The target is a catechol 2,3-dioxygenase from Actinomycetota.

Target sequence: MRNLDGAHMRLARPTRDMDAAVRFWVDGLGMTLQGRKLEDGAPYAELAFVGWPEAAWHLEIVKDAVVSPNPTEEDLLVLYLAGPIDEALIGRIKAAGGAAVEARNPYWNEHGVTVEDPDGYRLVLSTRDWS

Starting minibinder sequence: MLSLEEAKDKLLKFLEELKDGTLSLVVERKNGKKYEITVFAAEEDDYARISVYKADSDGFYVPYFAEDDLNKEEAKEVLKKAVEKIKEE

Every structure and outcome described here comes from a structure prediction model, and no binding has been measured.

The first mutant changes the binder's Phe60 to Trp, and the modelled interface improves. On the binder's fourth strand, Phe60 lies against the target's Arg36, Lys37, Leu47 and Phe49. Tryptophan keeps these neighbours and also reaches Gly35. Its broader ring probably covers more of this patch of hydrophobic groups and long side chains. The mutant becomes the template, the best design so far, on which further replacements are made.

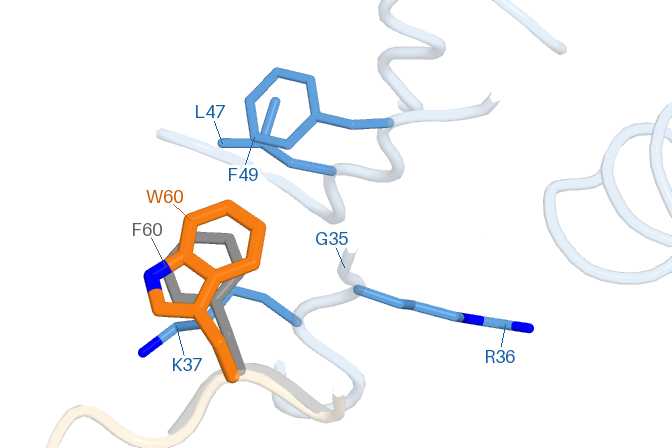
Phe60 to Trp, with the old side chain gray, the new one orange, and the target's Gly35, Arg36, Lys37, Leu47 and Phe49 blue. Dashes in these pictures mark polar contacts in a single prediction; the discussion ignores those that don't recur across predictions.

Changing Glu36 to Tyr, on the binder's second strand, gives a predicted gain. Glutamate only grazes the target's Arg36, whereas tyrosine rests against it and forms a hydrogen bond. Having both a flat ring and a polar tip, tyrosine seems well suited to arginine. The binder's Arg49 also gains contact with the target's Val26 and a hydrogen bond to the backbone of Met31. Tyr36 joins Trp60 in the template.

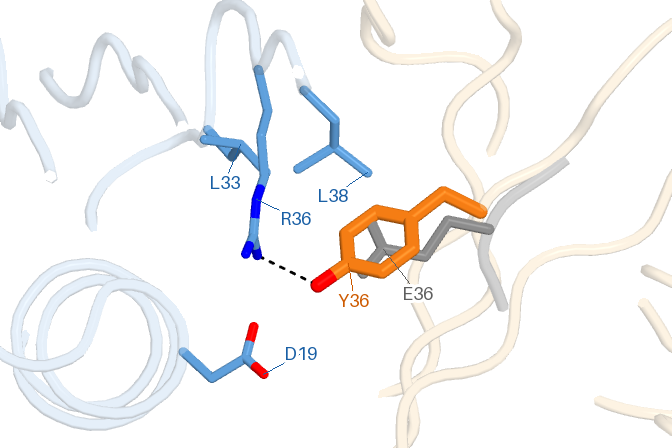
Glu36 to Tyr, with the target's Asp19, Leu33, Arg36 and Leu38.

Phe40 to Leu, also on the second strand, makes a much poorer predicted binder. Phenylalanine spans the target's helical residues Asp27, Ala95 and Ala96; leucine gives up Ala95 and picks up Arg92. New contacts appear elsewhere, but the binder's Thr22 loses its hydrogen bond to Asp27, and Arg49 its packing against the target's Val26. Hydrophobicity alone apparently cannot replace the ring, so Phe40 stays.

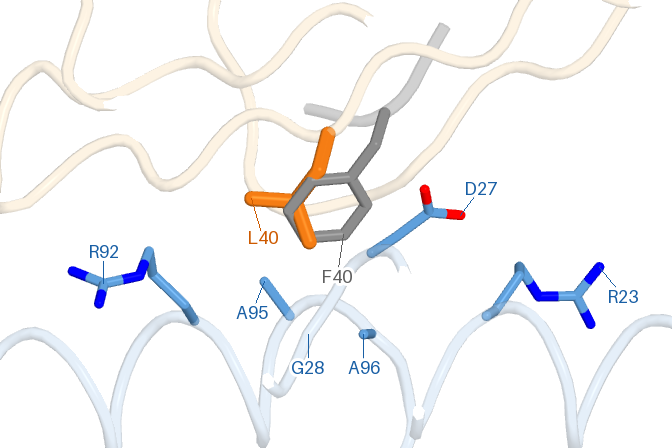
Phe40 to Leu, with the target's Arg23, Asp27, Gly28, Arg92, Ala95 and Ala96.

With the binder's Trp60 changed to Asn, the modelled interface deteriorates sharply. Of the target patch that tryptophan covers, asparagine touches only Lys37. A short polar side chain presumably leaves the hydrophobic Leu47 and Phe49 uncovered. The template keeps Trp60.

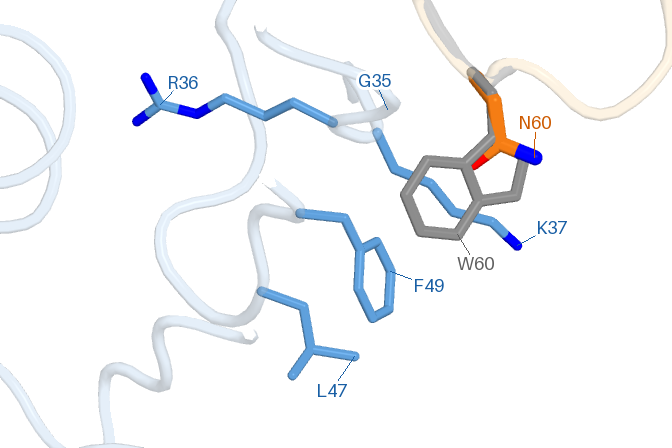
Trp60 to Asn, with the target's Gly35, Arg36, Lys37, Leu47 and Phe49.

The next mutant combines Tyr47 to Leu with Val62 to Leu, on the binder's third and fourth strands, for a predicted loss. Tyrosine lies along the target's Arg92, which leucine hardly reaches, while either residue at position 62 just brushes the target's Gln34 and Gly35. The binder's Phe40 picks up Arg92, but Arg49 loses its bond to the target's Met31. The missing ring is a plausible cause, though the pair cannot be separated. Neither replacement is kept.

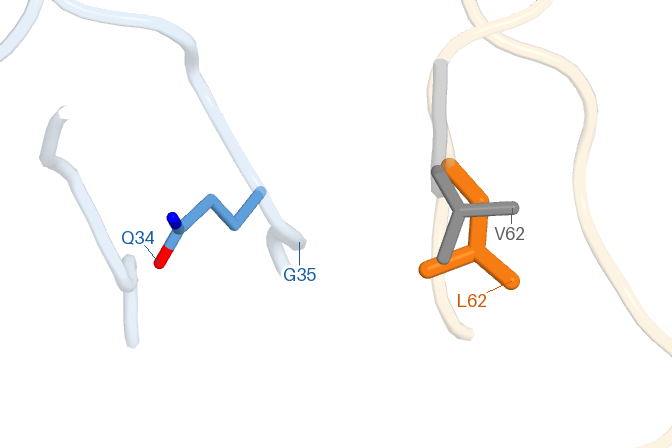
Val62 to Leu, with the target's Gln34 and Gly35.

Tyr61 to Asp, on the binder's fourth strand, is predicted to diminish binding greatly. The backbone hydrogen bond to the target's Arg36 survives, and aspartate adds packing and a salt bridge with that arginine. However, the binder's Tyr36 loses its own hydrogen bond to Arg36, so the two may compete for one partner. A new salt bridge need not improve an interface, and Tyr61 remains.

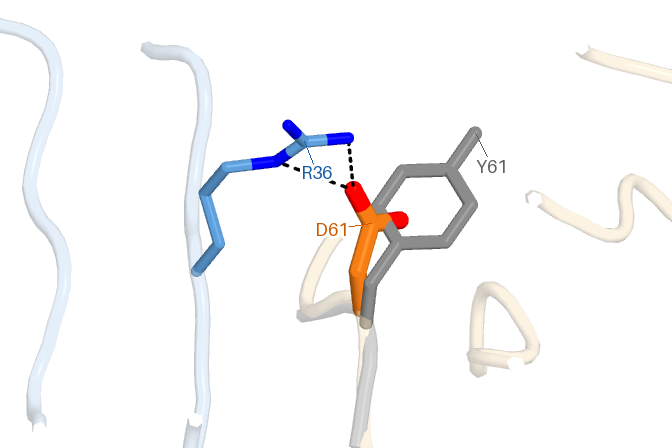
Tyr61 to Asp, with the target's Arg36.

Pairing Phe40 to Ile with Tyr53 to Val brings a large predicted loss. In the template, Phe40 covers the target's Asp27, Ala95 and Ala96, and Tyr53, on the binder's third strand, meets the target's Leu33. The mutant cannot be placed reliably on the target, so its contacts are unknown. Losing either ring could be responsible, and both replacements are discarded.

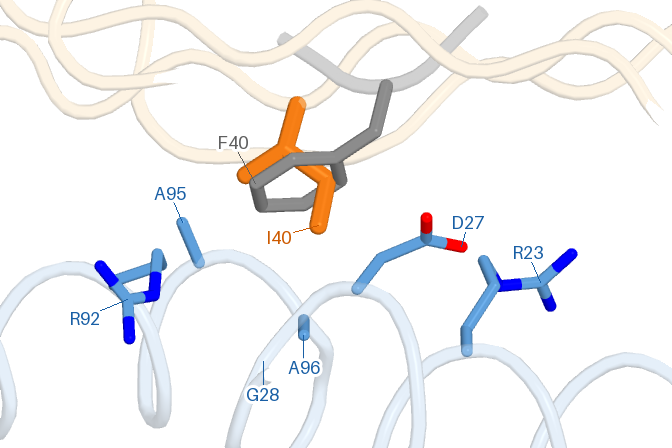
Phe40 to Ile, with the target's Arg23, Asp27, Gly28, Arg92, Ala95 and Ala96.

Gly59 to Glu together with Pro63 to Ile, both on the binder's fourth strand, yields a far poorer predicted binder. Gly59 lightly touches the target's Arg36 and Lys37, and Pro63 sits against its Gln34. Again the mutant's position is too uncertain to interpret. Glycine and proline both have unusual backbone preferences, so either replacement might distort the strand bearing Trp60. The template is unchanged.

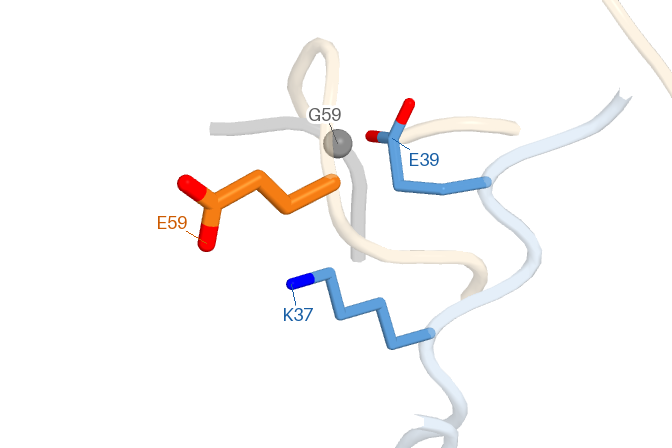
Gly59 to Glu, with the target's Lys37 and Glu39.

When the binder's Phe40 goes to Ala, the modelled interface deteriorates severely. Alanine still touches the target's Asp27 but loses Ala95 and Ala96. A methyl group seems too small to bridge this helical surface, and the replacement is dropped.

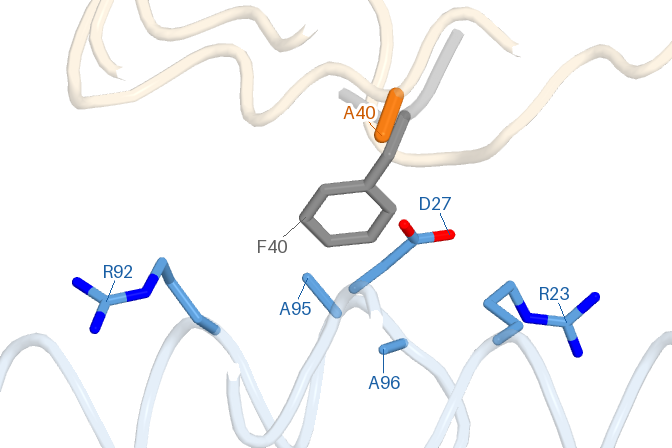
Phe40 to Ala, with the target's Arg23, Asp27, Arg92, Ala95 and Ala96.

A large predicted loss follows from Phe40 to Arg in the binder. Arginine could in principle pair with the target's Asp27, but no dependable arrangement of the complex emerges. A flexible, charged chain may be a poor cover for the target's Ala95 and Ala96, where the ring lay. Phe40 is retained.

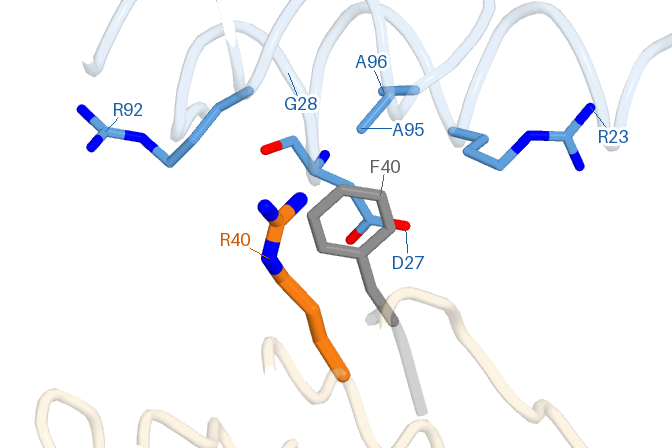
Phe40 to Arg, with the target's Arg23, Asp27, Gly28, Arg92, Ala95 and Ala96.

Tyr36 to Gln and Tyr47 to Arg, made together in the binder, are predicted to diminish binding. Glutamine only skims the target's Arg36 and Leu38, without tyrosine's hydrogen bond. Arginine at position 47 leaves the target's Arg92, perhaps through charge repulsion, and finds no lasting partner. The binder's Arg49 also loses its packing against the target's Val26 and its bond to Met31. The cost cannot be assigned to one replacement, and both tyrosines stay.

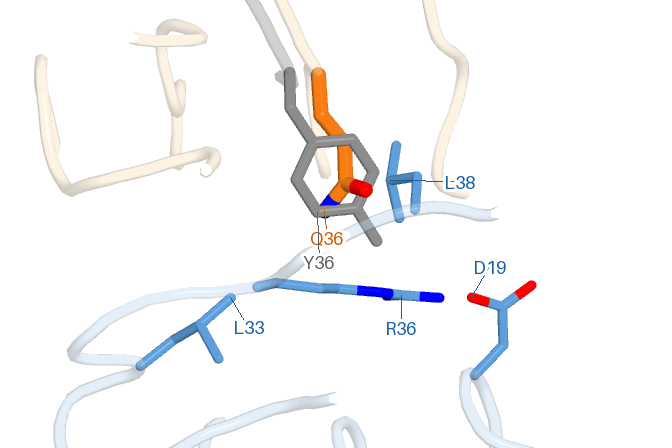
Tyr36 to Gln, with the target's Asp19, Leu33, Arg36 and Leu38.

Ala41 to Lys, on the binder's second strand, leaves predicted binding about the same. Both residues have only marginal contact with the target's Ala95, although the binder's Ala42 gains contact with the target's Arg92. Neighbouring side chains on a strand face opposite ways, so this one probably points away from the surface Phe40 covers. The template keeps Ala41.

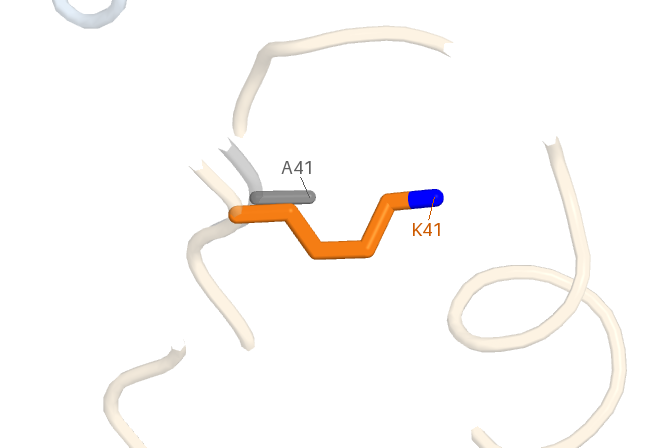
Ala41 to Lys, with no target residue close enough to be drawn.

Changing Arg49 to Tyr, on the binder's third strand, makes the modelled interface deteriorate markedly. Arginine touches the target's Val26 and hydrogen bonds to the backbone of Val26 and Met31. Tyrosine lies against Val26 and Asp27 but makes neither bond. This site appears to need a long hydrogen bond donor that can reach backbone oxygens, and Arg49 stays.

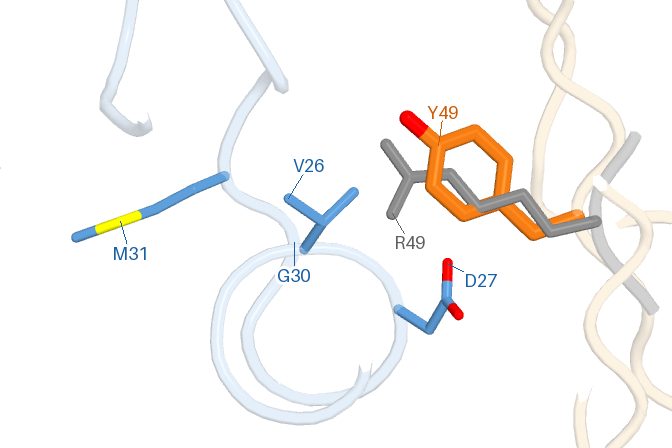
Arg49 to Tyr, with the target's Val26, Asp27, Gly30 and Met31.

Leu18 to Phe with Asp45 to Leu, both in binder loops, is predicted to boost binding. Position 18 has no persistent target contact before or after. Asp45 is only loosely near the target's Ala88 and Arg92, whereas leucine settles against Gly91 and Arg92, although the binder's Arg49 loses its packing against the target's Val26. Leucine may suit the helix surface left open by glycine and the hydrocarbon stem of arginine, but an indirect contribution from Phe18 cannot be excluded. Both replacements enter the template.

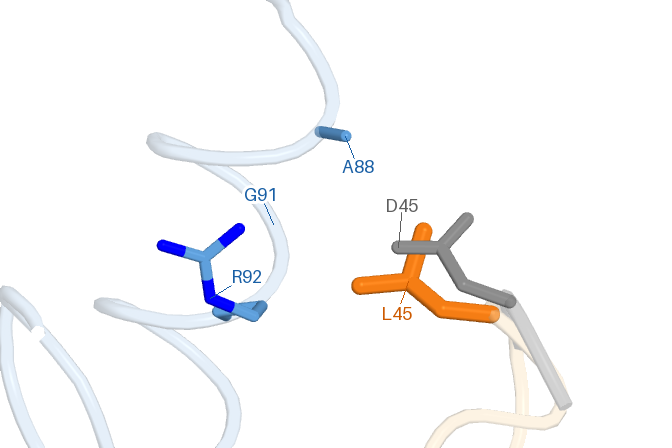
Asp45 to Leu, with the target's Ala88, Gly91 and Arg92.

Phe40 to His produces a poorer predicted binder. Histidine holds on to the target's Asp27 and Ala96 but loses Ala95. The binder's Arg49 gains contact with Asp27 while losing its hydrogen bond to the target's Val26. This loss is milder than those with leucine, alanine or arginine, albeit on a newer template, suggesting that a smaller, polar ring partly substitutes. Phe40 remains.

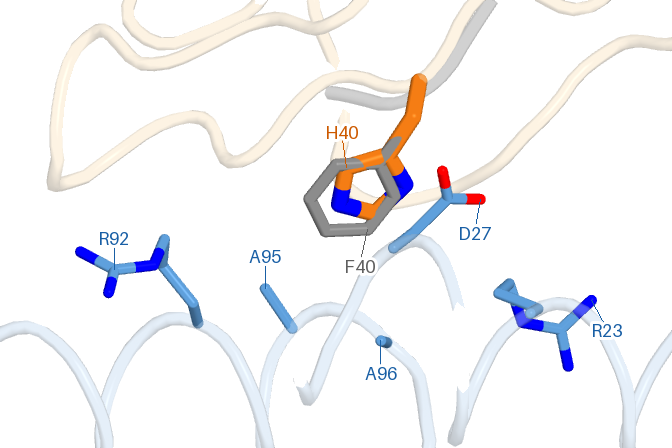
Phe40 to His, with the target's Arg23, Asp27, Arg92, Ala95 and Ala96.

There is no appreciable predicted change from Phe14 to Leu, in the binder's first helix. Neither residue stays in contact with the target, which may explain the tolerance, though the binder's Phe40 gains contact with the target's Arg92. The replacement is not adopted.

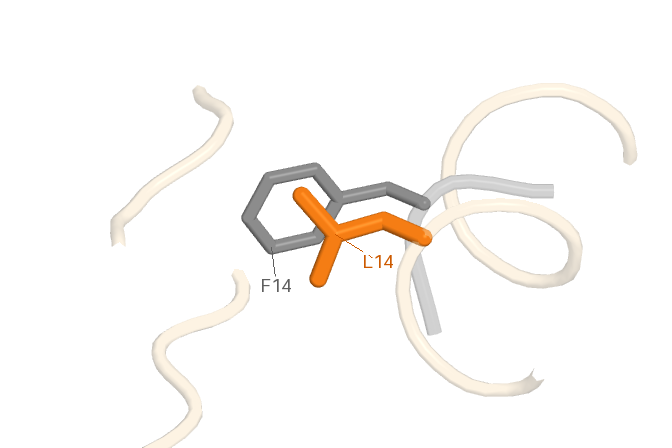
Phe14 to Leu, with no target residue close enough to be drawn.

Val78 to Ile, in the binder's second helix, and Glu89 to Gln, at its C terminus, together leave the modelled interface much as it was. Both are modest chemical changes at positions that engage the target neither before nor after. The template stands.

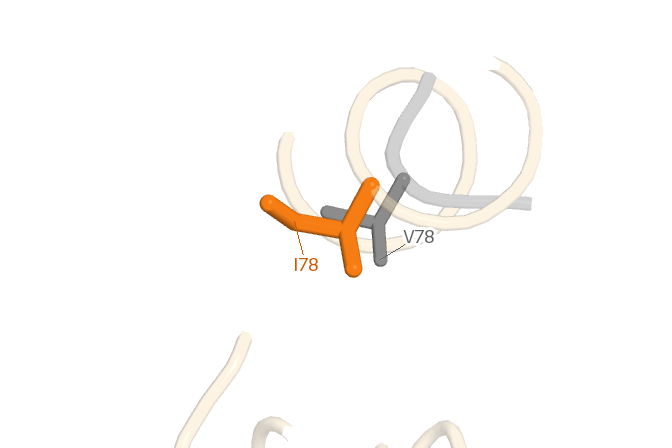
Val78 to Ile, with no target residue close enough to be drawn.

Glu16 to Lys, in the binder's first helix, is about neutral for predicted binding. Neither side chain has a regular partner on the target, so the reversed charge probably matters little. The binder's Arg49 regains its packing against the target's Val26 without evident benefit, and Glu16 is kept.

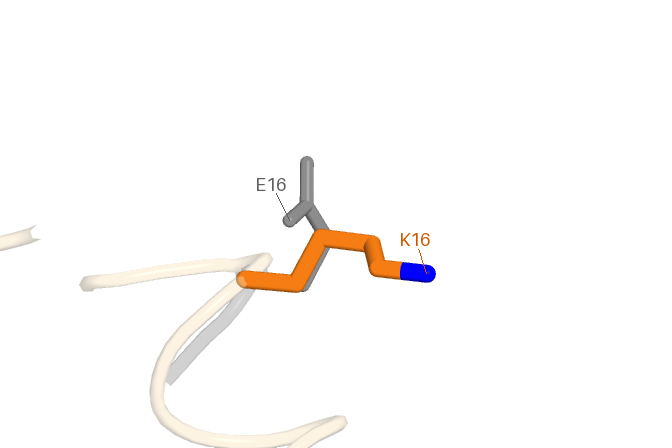
Glu16 to Lys, with no target residue close enough to be drawn.

Asp20 to Tyr, in a binder loop, causes a steep predicted loss. Both residues rest against the target's Ala95, so the contacts do not explain the result. The ring might crowd the site or alter the loop's shape. Asp20 stays.

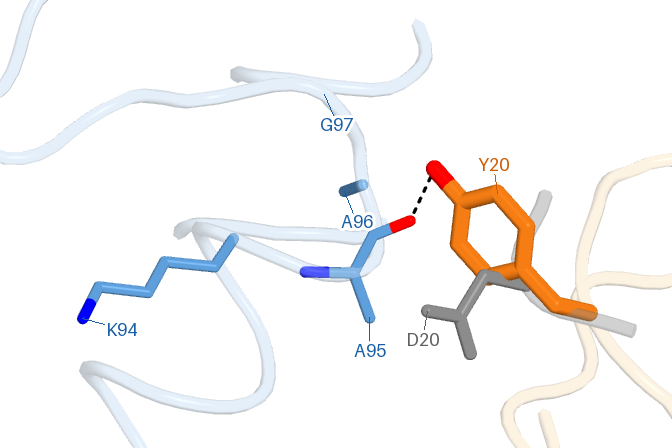
Asp20 to Tyr, with the target's Lys94, Ala95, Ala96 and Gly97.

The best design overall carries Phe60 to Trp, Glu36 to Tyr, Leu18 to Phe and Asp45 to Leu. It is a far better predicted binder than the starting design, and its interface is modelled with confidence.

Final sequence: MLSLEEAKDKLLKFLEEFKDGTLSLVVERKNGKKYYITVFAAEELDYARISVYKADSDGWYVPYFAEDDLNKEEAKEVLKKAVEKIKEE

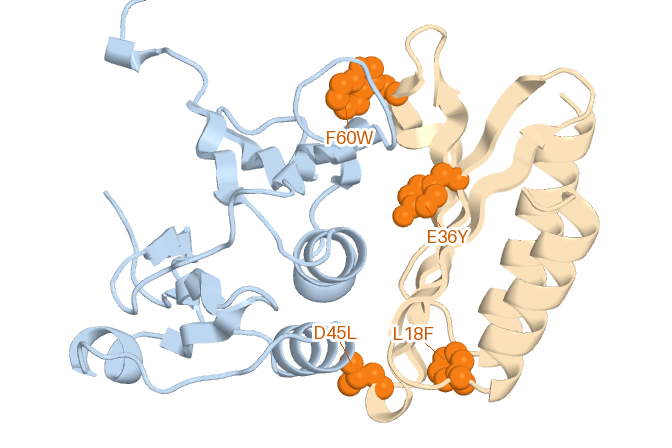
The final complex, with the target pale blue, the binder pale orange, and side chains that differ from the start as orange spheres.

The predictions favor a binder that covers both the strands and the helices of this site. Against the strands, they favor a large aromatic residue at binder position 60, with tryptophan over the target's Leu47 and Phe49, and tyrosines at positions 36 and 61, which hydrogen bond to the target's Arg36 by side chain and backbone respectively. Against the helices, they favor phenylalanine at binder position 40, across the target's Asp27, Ala95 and Ala96, and arginine at position 49, reaching the backbone of the target's Val26. The binder's Leu45 and Tyr47 beside the target's Arg92, Tyr53 on Leu33 and Pro63 on Gln34 also look worth keeping, as does Gly59, though each is tested only in a paired replacement.

The predictions argue against a small polar residue at binder position 60, any of the tested substitutes for Phe40, aspartate at position 61, and tyrosine at position 20 or 49. Above all, they favor side chains that extend coverage of the target while preserving the hydrogen bonds already in place.